# Sequence edits in a minibinder against yeast CHA1

The target was the catabolic L-serine/threonine dehydratase (CHA1) of Saccharomyces cerevisiae.

Target sequence: SIVYNKTPLLRQFFPGKASAQFFLKYECLQPSGSFKSRGIGNLIMKSAIRIQKDGKRSPQVFASSGGNAGFAAATACQRLSLPCTVVVPTATKKRMVDKIRNTGAQVIVSGAYWKEADTFLKTNVMNKIDSQVIEPIYVHPFDNPDIWEGHSSMIDEIVQDLKSQHISVNKVKGIVCSVGGGGLYNGIIQGLERYGLADRIPIVGVETNGCHVFNTSLKIGQPVQFKKITSIATSLGTAVISNQTFEYARKYNTRSVVIEDKDVIETCLKYTHQFNMVIEPACGAALHLGYNTKILENALGSKLAADDIVIIIACGGSSNTIKDLEEALDSMRKKDTPVIEVADNFIFPEKNIVNLKSA

Starting binder sequence: MDPEVQKRIDEFRKRVEEVWKKAQELFDKGNTEEAMEILLDLYLEIMKFYEETGDSRFLDIALEVMERILKLEEEAREKAYEELLKR

Predicted complex (target, then binder):
């Protein structure tokens, strides 16, 4: 596609005793450096096509993320020659602001955190456009069907690459992906559904402690909202998941794993050292299961044979430097005990309070 | 080899070529959505047999259909992008 790349699916050899064959899907090679190019690019293209077919108004794109979603929107608009405005929170690193500006997008710094930036975008930016001439395309970071559809294209590529490598899809025993708001997960499910594989290939959804909304929602049996986010994995740091993500996890046998920030940062640094690729904590959370197959086997509920295949989505992202990760790790090593958030860290949506039965 | 399974594989291979030709005609006429829909419908039908039988030859045929879907999806996006730029 013009807005995203086909990315390689390559065998990854992790150090130690092999218990399965790991393949990485290299979404870090996307135009914006992450899988976000697929879904956000698809949303923008499909929205522009709908506006074009109407013939009355010009599209302009609006996003409110200072991270991978905002950068993906700006990158897609650069490629499509569409006007793009991104409102980012004040805490957004200068490096990310500069990257977004370098695409040609207008960047406005406003709001202490995402919700305030999003409110400013809607009330102070989008509200001021001439709606008789301009039709806005609002880019949500994860919760839109066109975003999920775009992300699902990675499954088409995975299936094609397995075929070209003469690998039976029956050997795939799991797909590992990080879960923030659930957009990537929803896309993977939709791709697997297209191939009739969603009931056959379990997804292992990985989060970090402190932003583990998906895990908590599954354990409790209803969607939850966290009052605050305390993990270093800012790309996973949403207080809620998509309703669709919960519905898919209930429909399919999805597994959930929560990793500590310290372990994720160590994995990021170890991977960079061993394979010369800088990854952010969200990506490192998924890769951690490649380094620690016991955790993976426990999540899957079975031992993996030497010829079993596990696919890890290397989701990408560019929110951290090596120095940032080293400093965070040093800070954590000086404290021997991590802070564990408990039951008062979240609230239940009123209309979805139910008790699920354990097996 | 199960003769009934082989018969179904032969039938699907023939249908793939027939549906592909129809899809290309629809695509050339600008009916991109219908072209994608008939290819996707065929793909899903073949995958149902793969699910029921476990025979990887159905998956192989389905993957051939999906490759054609992906090709048309790319061409459709490129045409839409080109038309967007004409404005």
């Amino acid at each position: 596609s013009i807005v995203y790349n086909k990315t390689p699916l390559l065998r990854q050899f992790f150090p130690g005793k092999a218990s399965a064959q790991f393949f990485l899907k290299y979404e870090c090679l996307q135009p914006s450096g992450s899988f976000k190019s697929r879904g956000i690019g698809n949303l923008i293209m499909k929205s522009a096509i709908r506006i074009q077919k109407d013939g009355k108004r010009s599209p302009q794109v609006f996003a409110s993320s200072g991270g991978n979603a905002g950068f993906a929107a700006a990158t897609a608009c650069q490629r499509l020659s569409l006007p793009c405005t991104v409102v980012v929170p004040t805490a957004t690193k200068k490096r990310m602001v500069d990257k977004i500006r370098n695409t040609g997008a207008q960047v406005i710094v406003s709001g202490a955190y995402w919700k305030e930036a999003d409110t400013f975008l809607k009330t102070n930016v989008m509200n001021k456009i001439d709606s008789q001439v301009i039709e806005p395309i609002y880019v949500h970071p994860f919760d839109n069907p066109d975003i999920w559809e775009g992300h699902s294209s990675m499954i088409d590529e995975i299936v094609q690459d397995l075929k070209s490598q003469h690998i039976s899809v029956n050997k795939v025993k799991g797909i590992v992906c990080s879960v923030g708001g659930g957009g990537l997960y929803n896309g993977i499910i939709q791709g697997l559904e297209r191939y009739g594989l969603a009931d056959r290939i379990p997804i292992v959804g990985v989060e970090t402690n402190g932003c583990h909304v998906f895990n908590t929602s599954l354990k409790i049996g209803q969607p939850v909202q966290f009052k605050k986010i305390t993990s270093i994995a800012t790309s996973l740091g949403t207080a809620v998941i998509s309703n669709q993500t919960f519905e898919y996890a209930r429909k399919y046998n999805t597994r959930s794993v929560v990793i500590e920030d310290k372990d994720v940062i160590e994995t990021c640094l170890k991977y960079t050292h061993q394979f010369n690729m800088v990854i952010e904590p969200a990506c490192g959370a998924a890769l951690h299961l490649g380094y620690n197959t016991k955790i993976l086997e426990n999540a899957l509920g079975s031992k993996l044979a030497a010829d079993d295949i596990v696919i890890i989505i290397a989701c990408g992202g560019s929110s951290n430097t090596i120095k940032d990760l080293e400093e965070a790790l040093d800070s954590m090593r000086k404290k021997d005990t991590p802070v564990i958030e408990v039951a008062d860290n979240f609230i239940f949506p009123e209309k979805n309070i139910v008790n699920l039965k354990s097996a | 080899m199960d003769p009934e399974v082989q018969k179904r594989i032969d039938e699907f291979r023939k249908r793939v070529e027939e549906v592909w030709k129809k899809a290309q005609e629809l695509f050339d006429k600008g009916n991109t959505e219908e072209a994608m829909e008939i290819l996707l419908d065929l793909y899903l039908e073949i995958m149902k047999f793969y699910e029921e039988t476990g025979d990887s030859r159905f998956l192989d045929i389905a993957l051939e259909v999906m490759e054609r879907i992906l090709k048309l999806e790319e061409e459709a996006r490129e045409k839409a992008y080109e038309e967007l730029l004409k404005r």

All structures and outcomes below were predicted by computation, not measured, and real binding may differ.

## 1. Binder positions 40, 56 and 70

The starting binder, which had no reliable placement on the target, received phenylalanine in place of Leu40, leucine in place of Ser56 and methionine in place of Leu70. The result was equally poor by the score. It could not be placed either, and the start remained the running best.

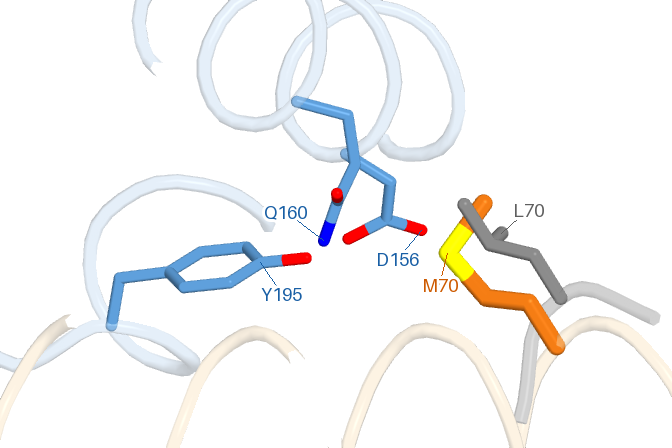
Methionine (orange) in place of binder Leu70 (gray), with target Asp156, Gln160 and Tyr195 (blue). These views use one predicted model apiece and draw its polar contacts as dashes; the text counts only contacts that most of the models share.

## 2. Binder positions 59 and 66

The third helix took tryptophan in place of Leu59 and phenylalanine in place of Met66, neither of which had dependable contacts. The pair was predicted to be neutral. The binding mode stayed uncertain, and both edits were dropped.

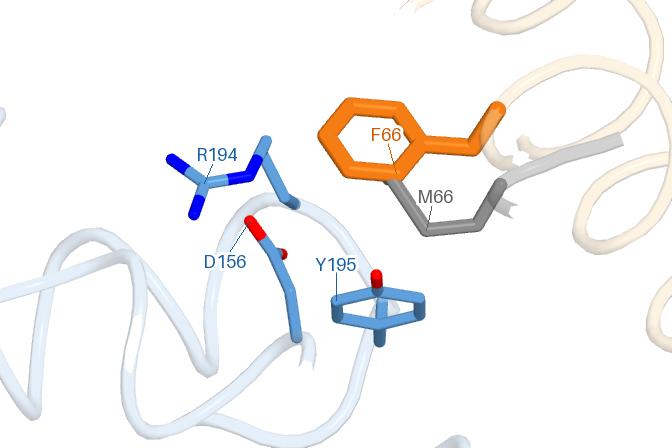
Phenylalanine in place of binder Met66, with target Asp156, Arg194 and Tyr195.

## 3. Binder position 81

The only edit was leucine in place of Tyr81, a third-helix residue without assignable partners. Predicted affinity stayed just as poor. No trustworthy placement emerged, so the start was retained.

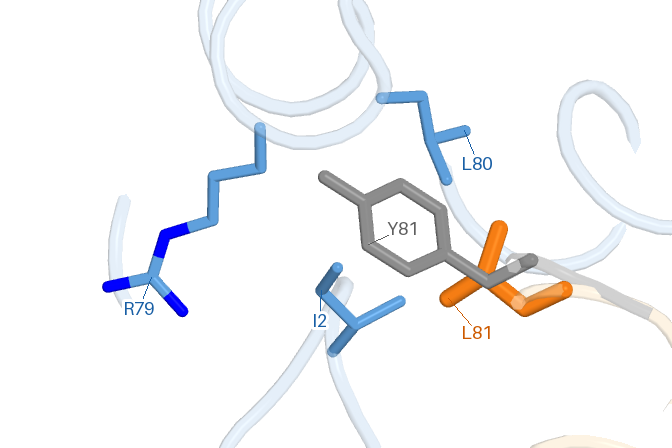
Leucine in place of binder Tyr81, with target Ile2, Arg79 and Leu80.

## 4. Binder positions 40, 66 and 81

The still unplaced starting binder received phenylalanine in place of Leu40, leucine in place of Met66 and leucine in place of Tyr81. This design was far superior by the score and became the running best.

A defined interface appeared. On the binder's second helix, Phe40 met target Ile2. On the third, Leu66 lay against target Met45 and Ile49, and Leu81 against target Tyr195. These separate hydrophobic contacts probably fixed the binder's orientation together. Phe40 had not sufficed in design 1, nor Leu81 in design 3, but Leu66 was never tested alone.

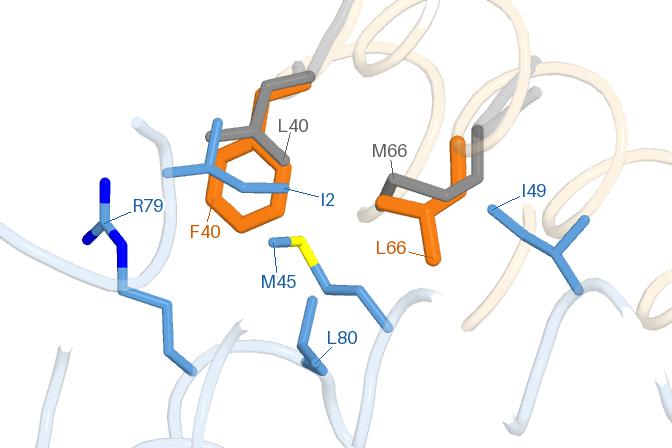
Leucine in place of binder Met66 and phenylalanine in place of Leu40, the old binder overlaid on the new pose, with target Ile2, Met45, Ile49, Arg79 and Leu80.

## 5. Binder positions 43, 66, 69 and 87

The edits were leucine in place of Tyr43, threonine in place of Leu66, valine in place of Ile69 and aspartate in place of Arg87. Tyr43 had touched target Leu80 and hydrogen-bonded to its backbone. Leu66 had covered target Met45 and Ile49, Ile69 had met target Ile2, and Arg87 had sat near the like-charged target Lys163.

Predicted affinity was far lower, and the design was discarded. The binder lost its defined placement, plausibly because smaller side chains stripped away nonpolar surface and the tyrosine's hydrogen bond.

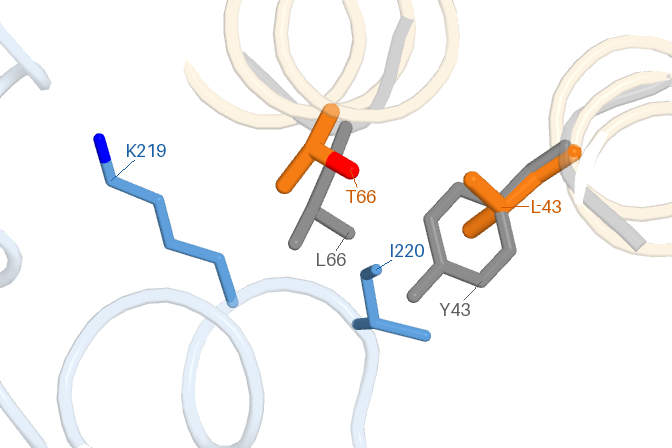
Threonine in place of binder Leu66 and leucine in place of Tyr43, the old binder overlaid on the new pose, with target Lys219 and Ile220.

## 6. Binder positions 43, 59, 70 and 73

This design had tryptophan in place of Tyr43, glutamate in place of Leu59, methionine in place of Leu70 and histidine in place of Glu73. Tyr43 and Glu73 had hydrogen-bonded to target Leu80 and Ser1, respectively. Leu59 had rested on target Ser58, and Leu70 on target Met45 and Ile49.

The set was predicted to be strongly deleterious and was not kept. The placement again became uncertain. Lost hydrogen bonds or the new charge at a packing position could have been responsible.

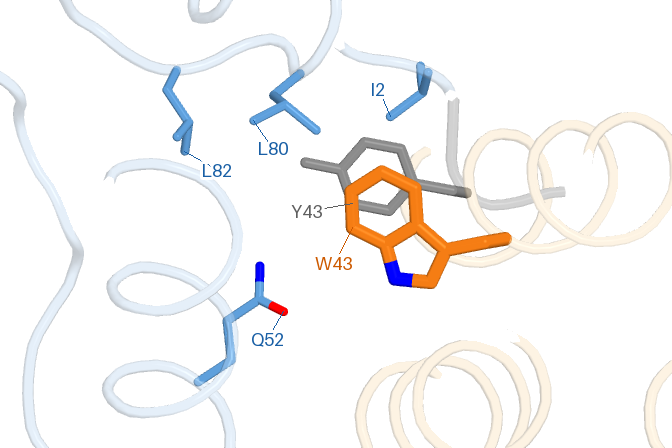
Tryptophan in place of binder Tyr43, with target Ile2, Gln52, Leu80 and Leu82.

## 7. Binder positions 36, 63, 84 and 85

The binder received leucine in place of Met36, phenylalanine in place of Leu63, tryptophan in place of Leu84 and glutamate in place of Leu85. Leu63 had touched target Ala48 and Gln52, and Leu84 target Val159, Lys163 and Tyr195. The other two had no consistent partners.

The edits were expected to help, and this became the running best. Phe63 additionally reached target Pro59 and Leu82. Trp84 lay among target Val159, Val169, Tyr195 and Leu197, hydrogen-bonding to the Tyr195 backbone, while binder Arg77 and Leu81 gained contact with target Arg194. The rings probably filled both hydrophobic patches more fully, although neither was tested separately.

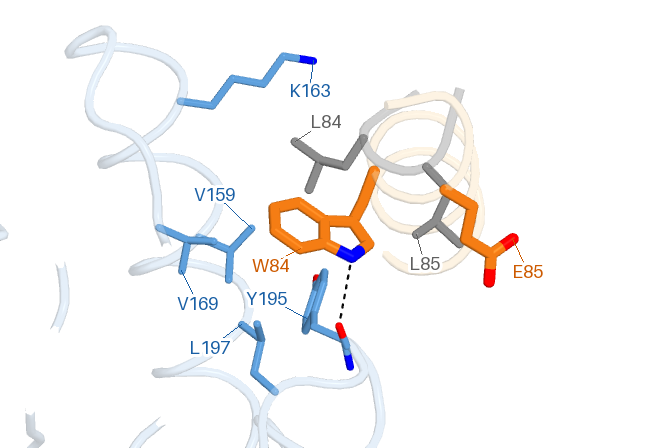
Tryptophan in place of binder Leu84 and glutamate in place of Leu85, with target Val159, Lys163, Val169, Tyr195 and Leu197.

## 8. Binder positions 51, 66, 77 and 81

The edits were tyrosine in place of Glu51, isoleucine in place of Leu66, tryptophan in place of Arg77 and valine in place of Leu81. Glu51 had grazed target Ser81, and Arg77 had formed a salt bridge with target Asp156, near Arg194. Leu66 had touched target Met45 and Ile49, and Leu81 target Arg194 and Tyr195.

The design was inferior by the score and was set aside. Ile66 and Val81 kept the same partners, and Tyr51 hydrogen-bonded to the backbone of target Ser81, which binder Met47 no longer touched. Trp77 lay over target Glu149, Ser153 and Asp156. The lost salt bridge or the weaker helix preference of beta-branched residues may have contributed.

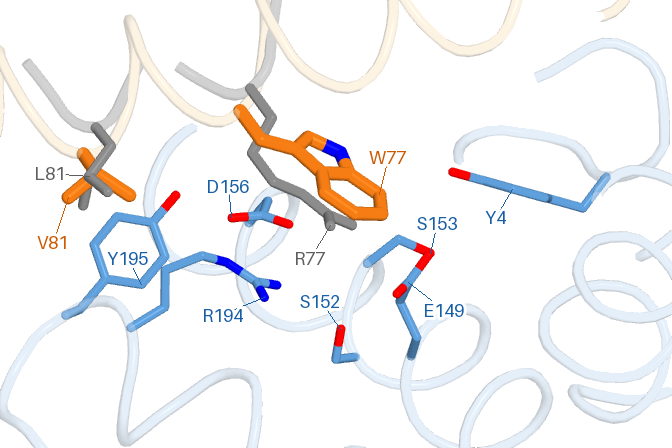
Tryptophan in place of binder Arg77 and valine in place of Leu81, with target Tyr4, Glu149, Ser152, Ser153, Asp156, Arg194 and Tyr195.

## 9. Binder positions 1, 50 and 56

This design carried serine in place of Met1, tryptophan in place of Tyr50 and leucine in place of Ser56. Only Tyr50 had reached the target, brushing its Ser58. Predicted affinity was about the same, so design 7 remained the running best. Trp50 settled against target Ser58 and Leu56 against target Lys56, but this polar loop probably offered little nonpolar surface to bury.

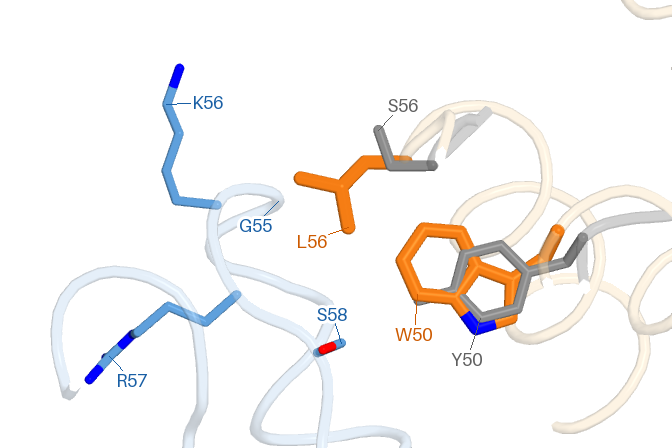
Leucine in place of binder Ser56 and tryptophan in place of Tyr50, with target Gly55, Lys56, Arg57 and Ser58.

## 10. Binder position 74

Tyrosine was put in place of Glu74, which had no persistent target contact. The edit was predicted to be neutral and was not retained. Tyr74 hydrogen-bonded to target Lys46 and Glu149, but binder Leu70 lost touch with target Met45 and Ile49, so gain and loss may have cancelled.

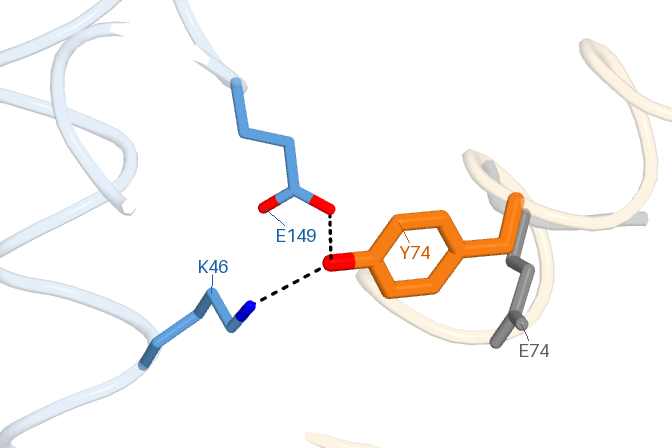
Tyrosine in place of binder Glu74, with target Lys46 and Glu149.

## 11. Binder positions 1, 50 and 56

Serine in place of Met1 and tryptophan in place of Tyr50 were now joined by phenylalanine in place of Ser56. As before, the only prior contact was a light one between Tyr50 and target Ser58. The design was level with the running best by the score and was dropped. Trp50 met target Ser58 and Phe56 spanned target Lys56, Arg57 and Ser58, again suggesting little reward for covering this loop.

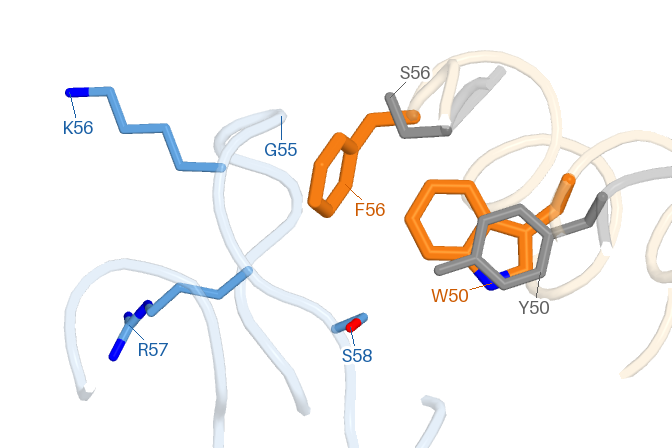
Phenylalanine in place of binder Ser56 and tryptophan in place of Tyr50, with target Gly55, Lys56, Arg57 and Ser58.

## 12. Binder positions 1, 50, 56 and 60

Serine in place of Met1, tryptophan in place of Tyr50 and leucine in place of Ser56 were combined with arginine in place of Asp60. Tyr50 had skimmed target Ser58, and Asp60 target Gln52.

The set was predicted to be slightly beneficial, and all four edits were carried forward. The loop contacts of design 9 returned, and Arg60 hydrogen-bonded to the backbone of target Gln52. As the sole difference from design 9, this edit probably supplied the small gain, perhaps also by removing a negative charge near a basic loop.

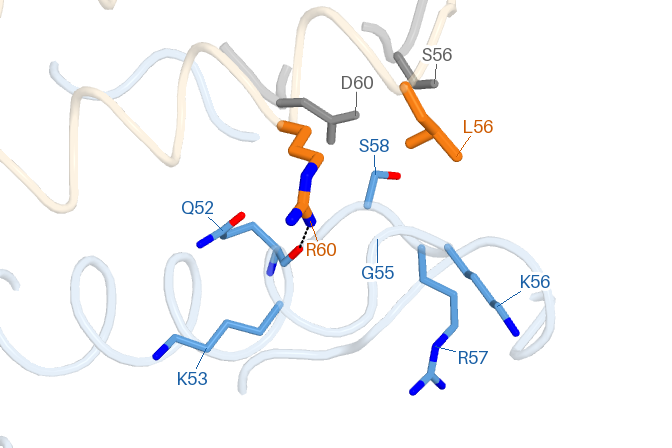
Arginine in place of binder Asp60 and leucine in place of Ser56, with target Gln52, Lys53, Gly55, Lys56, Arg57 and Ser58.

## 13. Binder position 66

Phenylalanine was put in place of Leu66, which had rested on target Met45 and Ile49. This was expected to hurt greatly, and leucine stayed.

The ring kept both partners and added target Ile2, Ala48 and Leu80. However, binder Met47 lost target Ser81, and binder Glu67 lost target Ile49. The contacts alone did not explain so large a drop. The ring may have been too bulky for the site, holding its neighbours off the target.

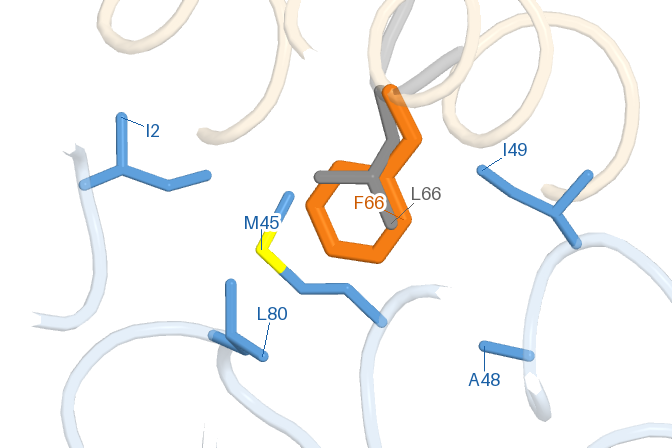
Phenylalanine in place of binder Leu66, with target Ile2, Met45, Ala48, Ile49 and Leu80.

## 14. Binder position 80

The edit was valine in place of Ala80, which had scarcely reached target Gln160 and Tyr195. Predicted affinity was slightly higher, making this the running best. Val80 made fuller contact with both residues, its extra methyl groups probably closing a small gap.

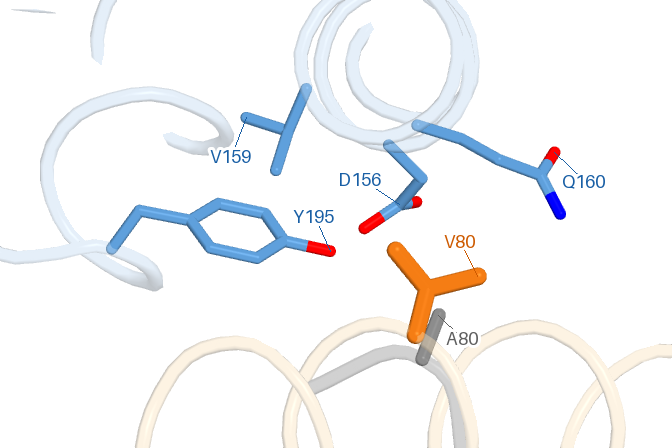
Valine in place of binder Ala80, with target Asp156, Val159, Gln160 and Tyr195.

## 15. Binder position 41

The second helix took glutamate in place of Asp41, which had no stable target partner. The edit was predicted to be neutral and was left out. Glu41 found no partner either, consistent with a conservative change outside the interface.

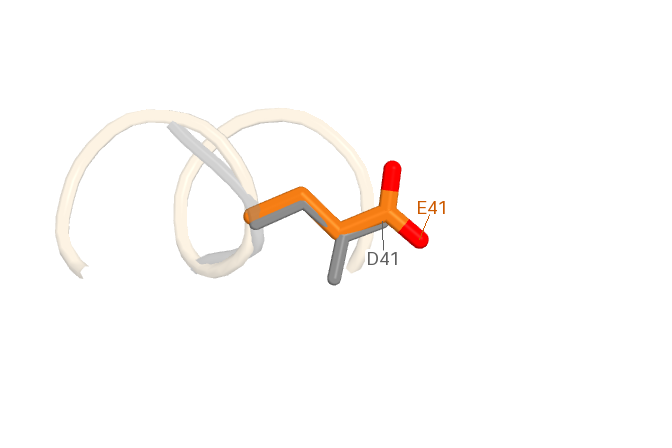
Glutamate in place of binder Asp41, with no target residue near enough to draw.

## 16. Binder position 19

Leucine was put in place of Val19, a first-helix residue away from the target. Predicted affinity hardly moved, and valine was kept. Leu19 also made no lasting contact, and scattered shifts elsewhere in the interface apparently balanced out.

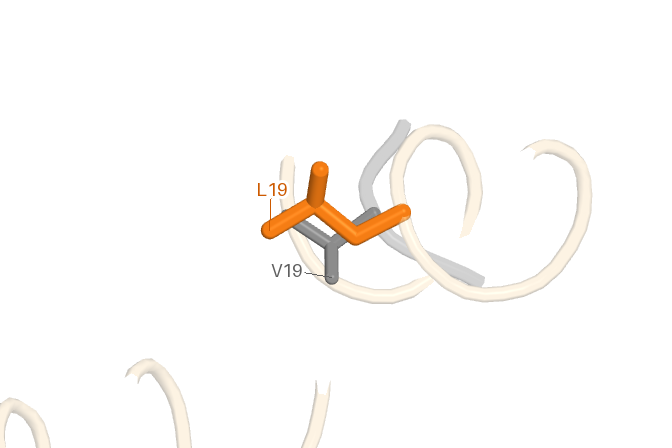
Leucine in place of binder Val19, with no target residue near enough to draw.

## 17. Binder position 77

This design had tyrosine in place of Arg77, which in the running best hydrogen-bonded to target Tyr4 and touched target Ser153 and Asp156. The two were comparable by the score, and arginine stayed. Tyr77 preserved those contacts and added a hydrogen bond to target Glu157, while some packing elsewhere was lost. A positive charge therefore seemed dispensable here.

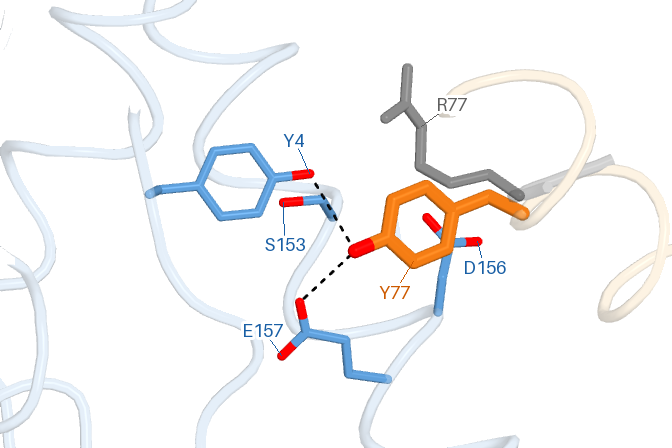
Tyrosine in place of binder Arg77, with target Tyr4, Ser153, Asp156 and Glu157.

## 18. Binder positions 60 and 80

The edits were lysine in place of Arg60 and alanine in place of Val80. In the running best, Arg60 only grazed target Gln52 and Gly55, while Val80 lay against target Gln160 and Tyr195.

The pair was expected to hurt slightly and was not adopted. Lys60 brushed target Gln52 and Lys53, and Ala80 only just reached target Tyr195. Reopening the gap filled in design 14 was the likely cause, although lysine may have contributed.

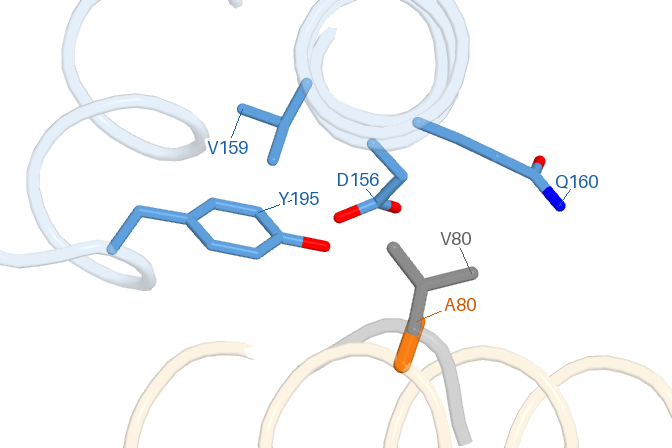
Alanine in place of binder Val80, with target Asp156, Val159, Gln160 and Tyr195.

## The resulting binder and the target's preferences

Design 14 was the overall best, far superior to the start by the score and with a confidently predicted interface.

Final binder sequence: SDPEVQKRIDEFRKRVEEVWKKAQELFDKGNTEEALEILFDLYLEIMKFWEETGDLRFLRIAFEVLERILKLEEEAREKVLEEWEKR

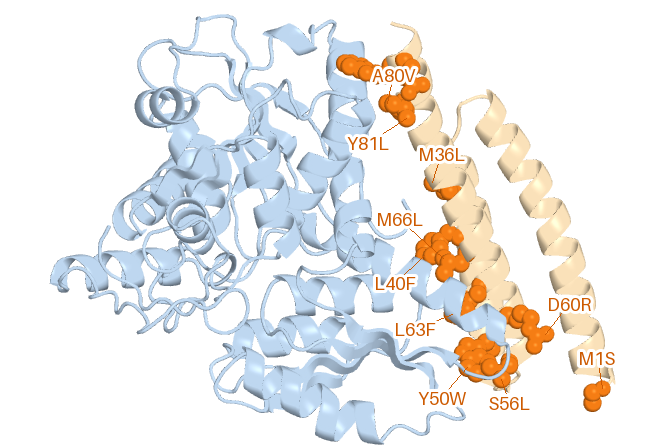
The whole final complex, with the target pale blue, the binder pale orange and side chains that differ from the start as orange spheres.

The predictions favored a long binder helix joining two largely hydrophobic target patches. At the first, binder Phe63, Leu66, Ile69 and Leu70 covered the surface around target Ile2, Met45, Ala48 and Ile49, supported by binder Phe40 and Tyr43 from the second helix. At the other, binder Val80, Leu81 and Trp84 gathered around target Tyr195. Single edits supported leucine over phenylalanine at binder position 66 and, slightly, valine over alanine at 80. Aromatics at 40, 63 and 84 and leucine at 81 were favored only as parts of combinations.

Polar contacts accompanied this packing. Binder Tyr43, Glu73 and Arg77 hydrogen-bonded to target Leu80, Ser1 and Tyr4, respectively, and tyrosine served about as well at 77. In the final model, binder Glu74 and Glu83 formed salt bridges with target Lys46 and Lys163. Arginine was slightly preferred to aspartate at binder position 60.

The predictions argued most directly against phenylalanine at binder position 66. They also disfavored combined edits that replaced Tyr43 while shrinking or charging nearby hydrophobic residues, and the set that put beta-branched residues at 66 and 81 with tryptophan at 77. Extra bulk against the target's Gly55 to Ser58 stretch added contacts but, by itself, no predicted affinity.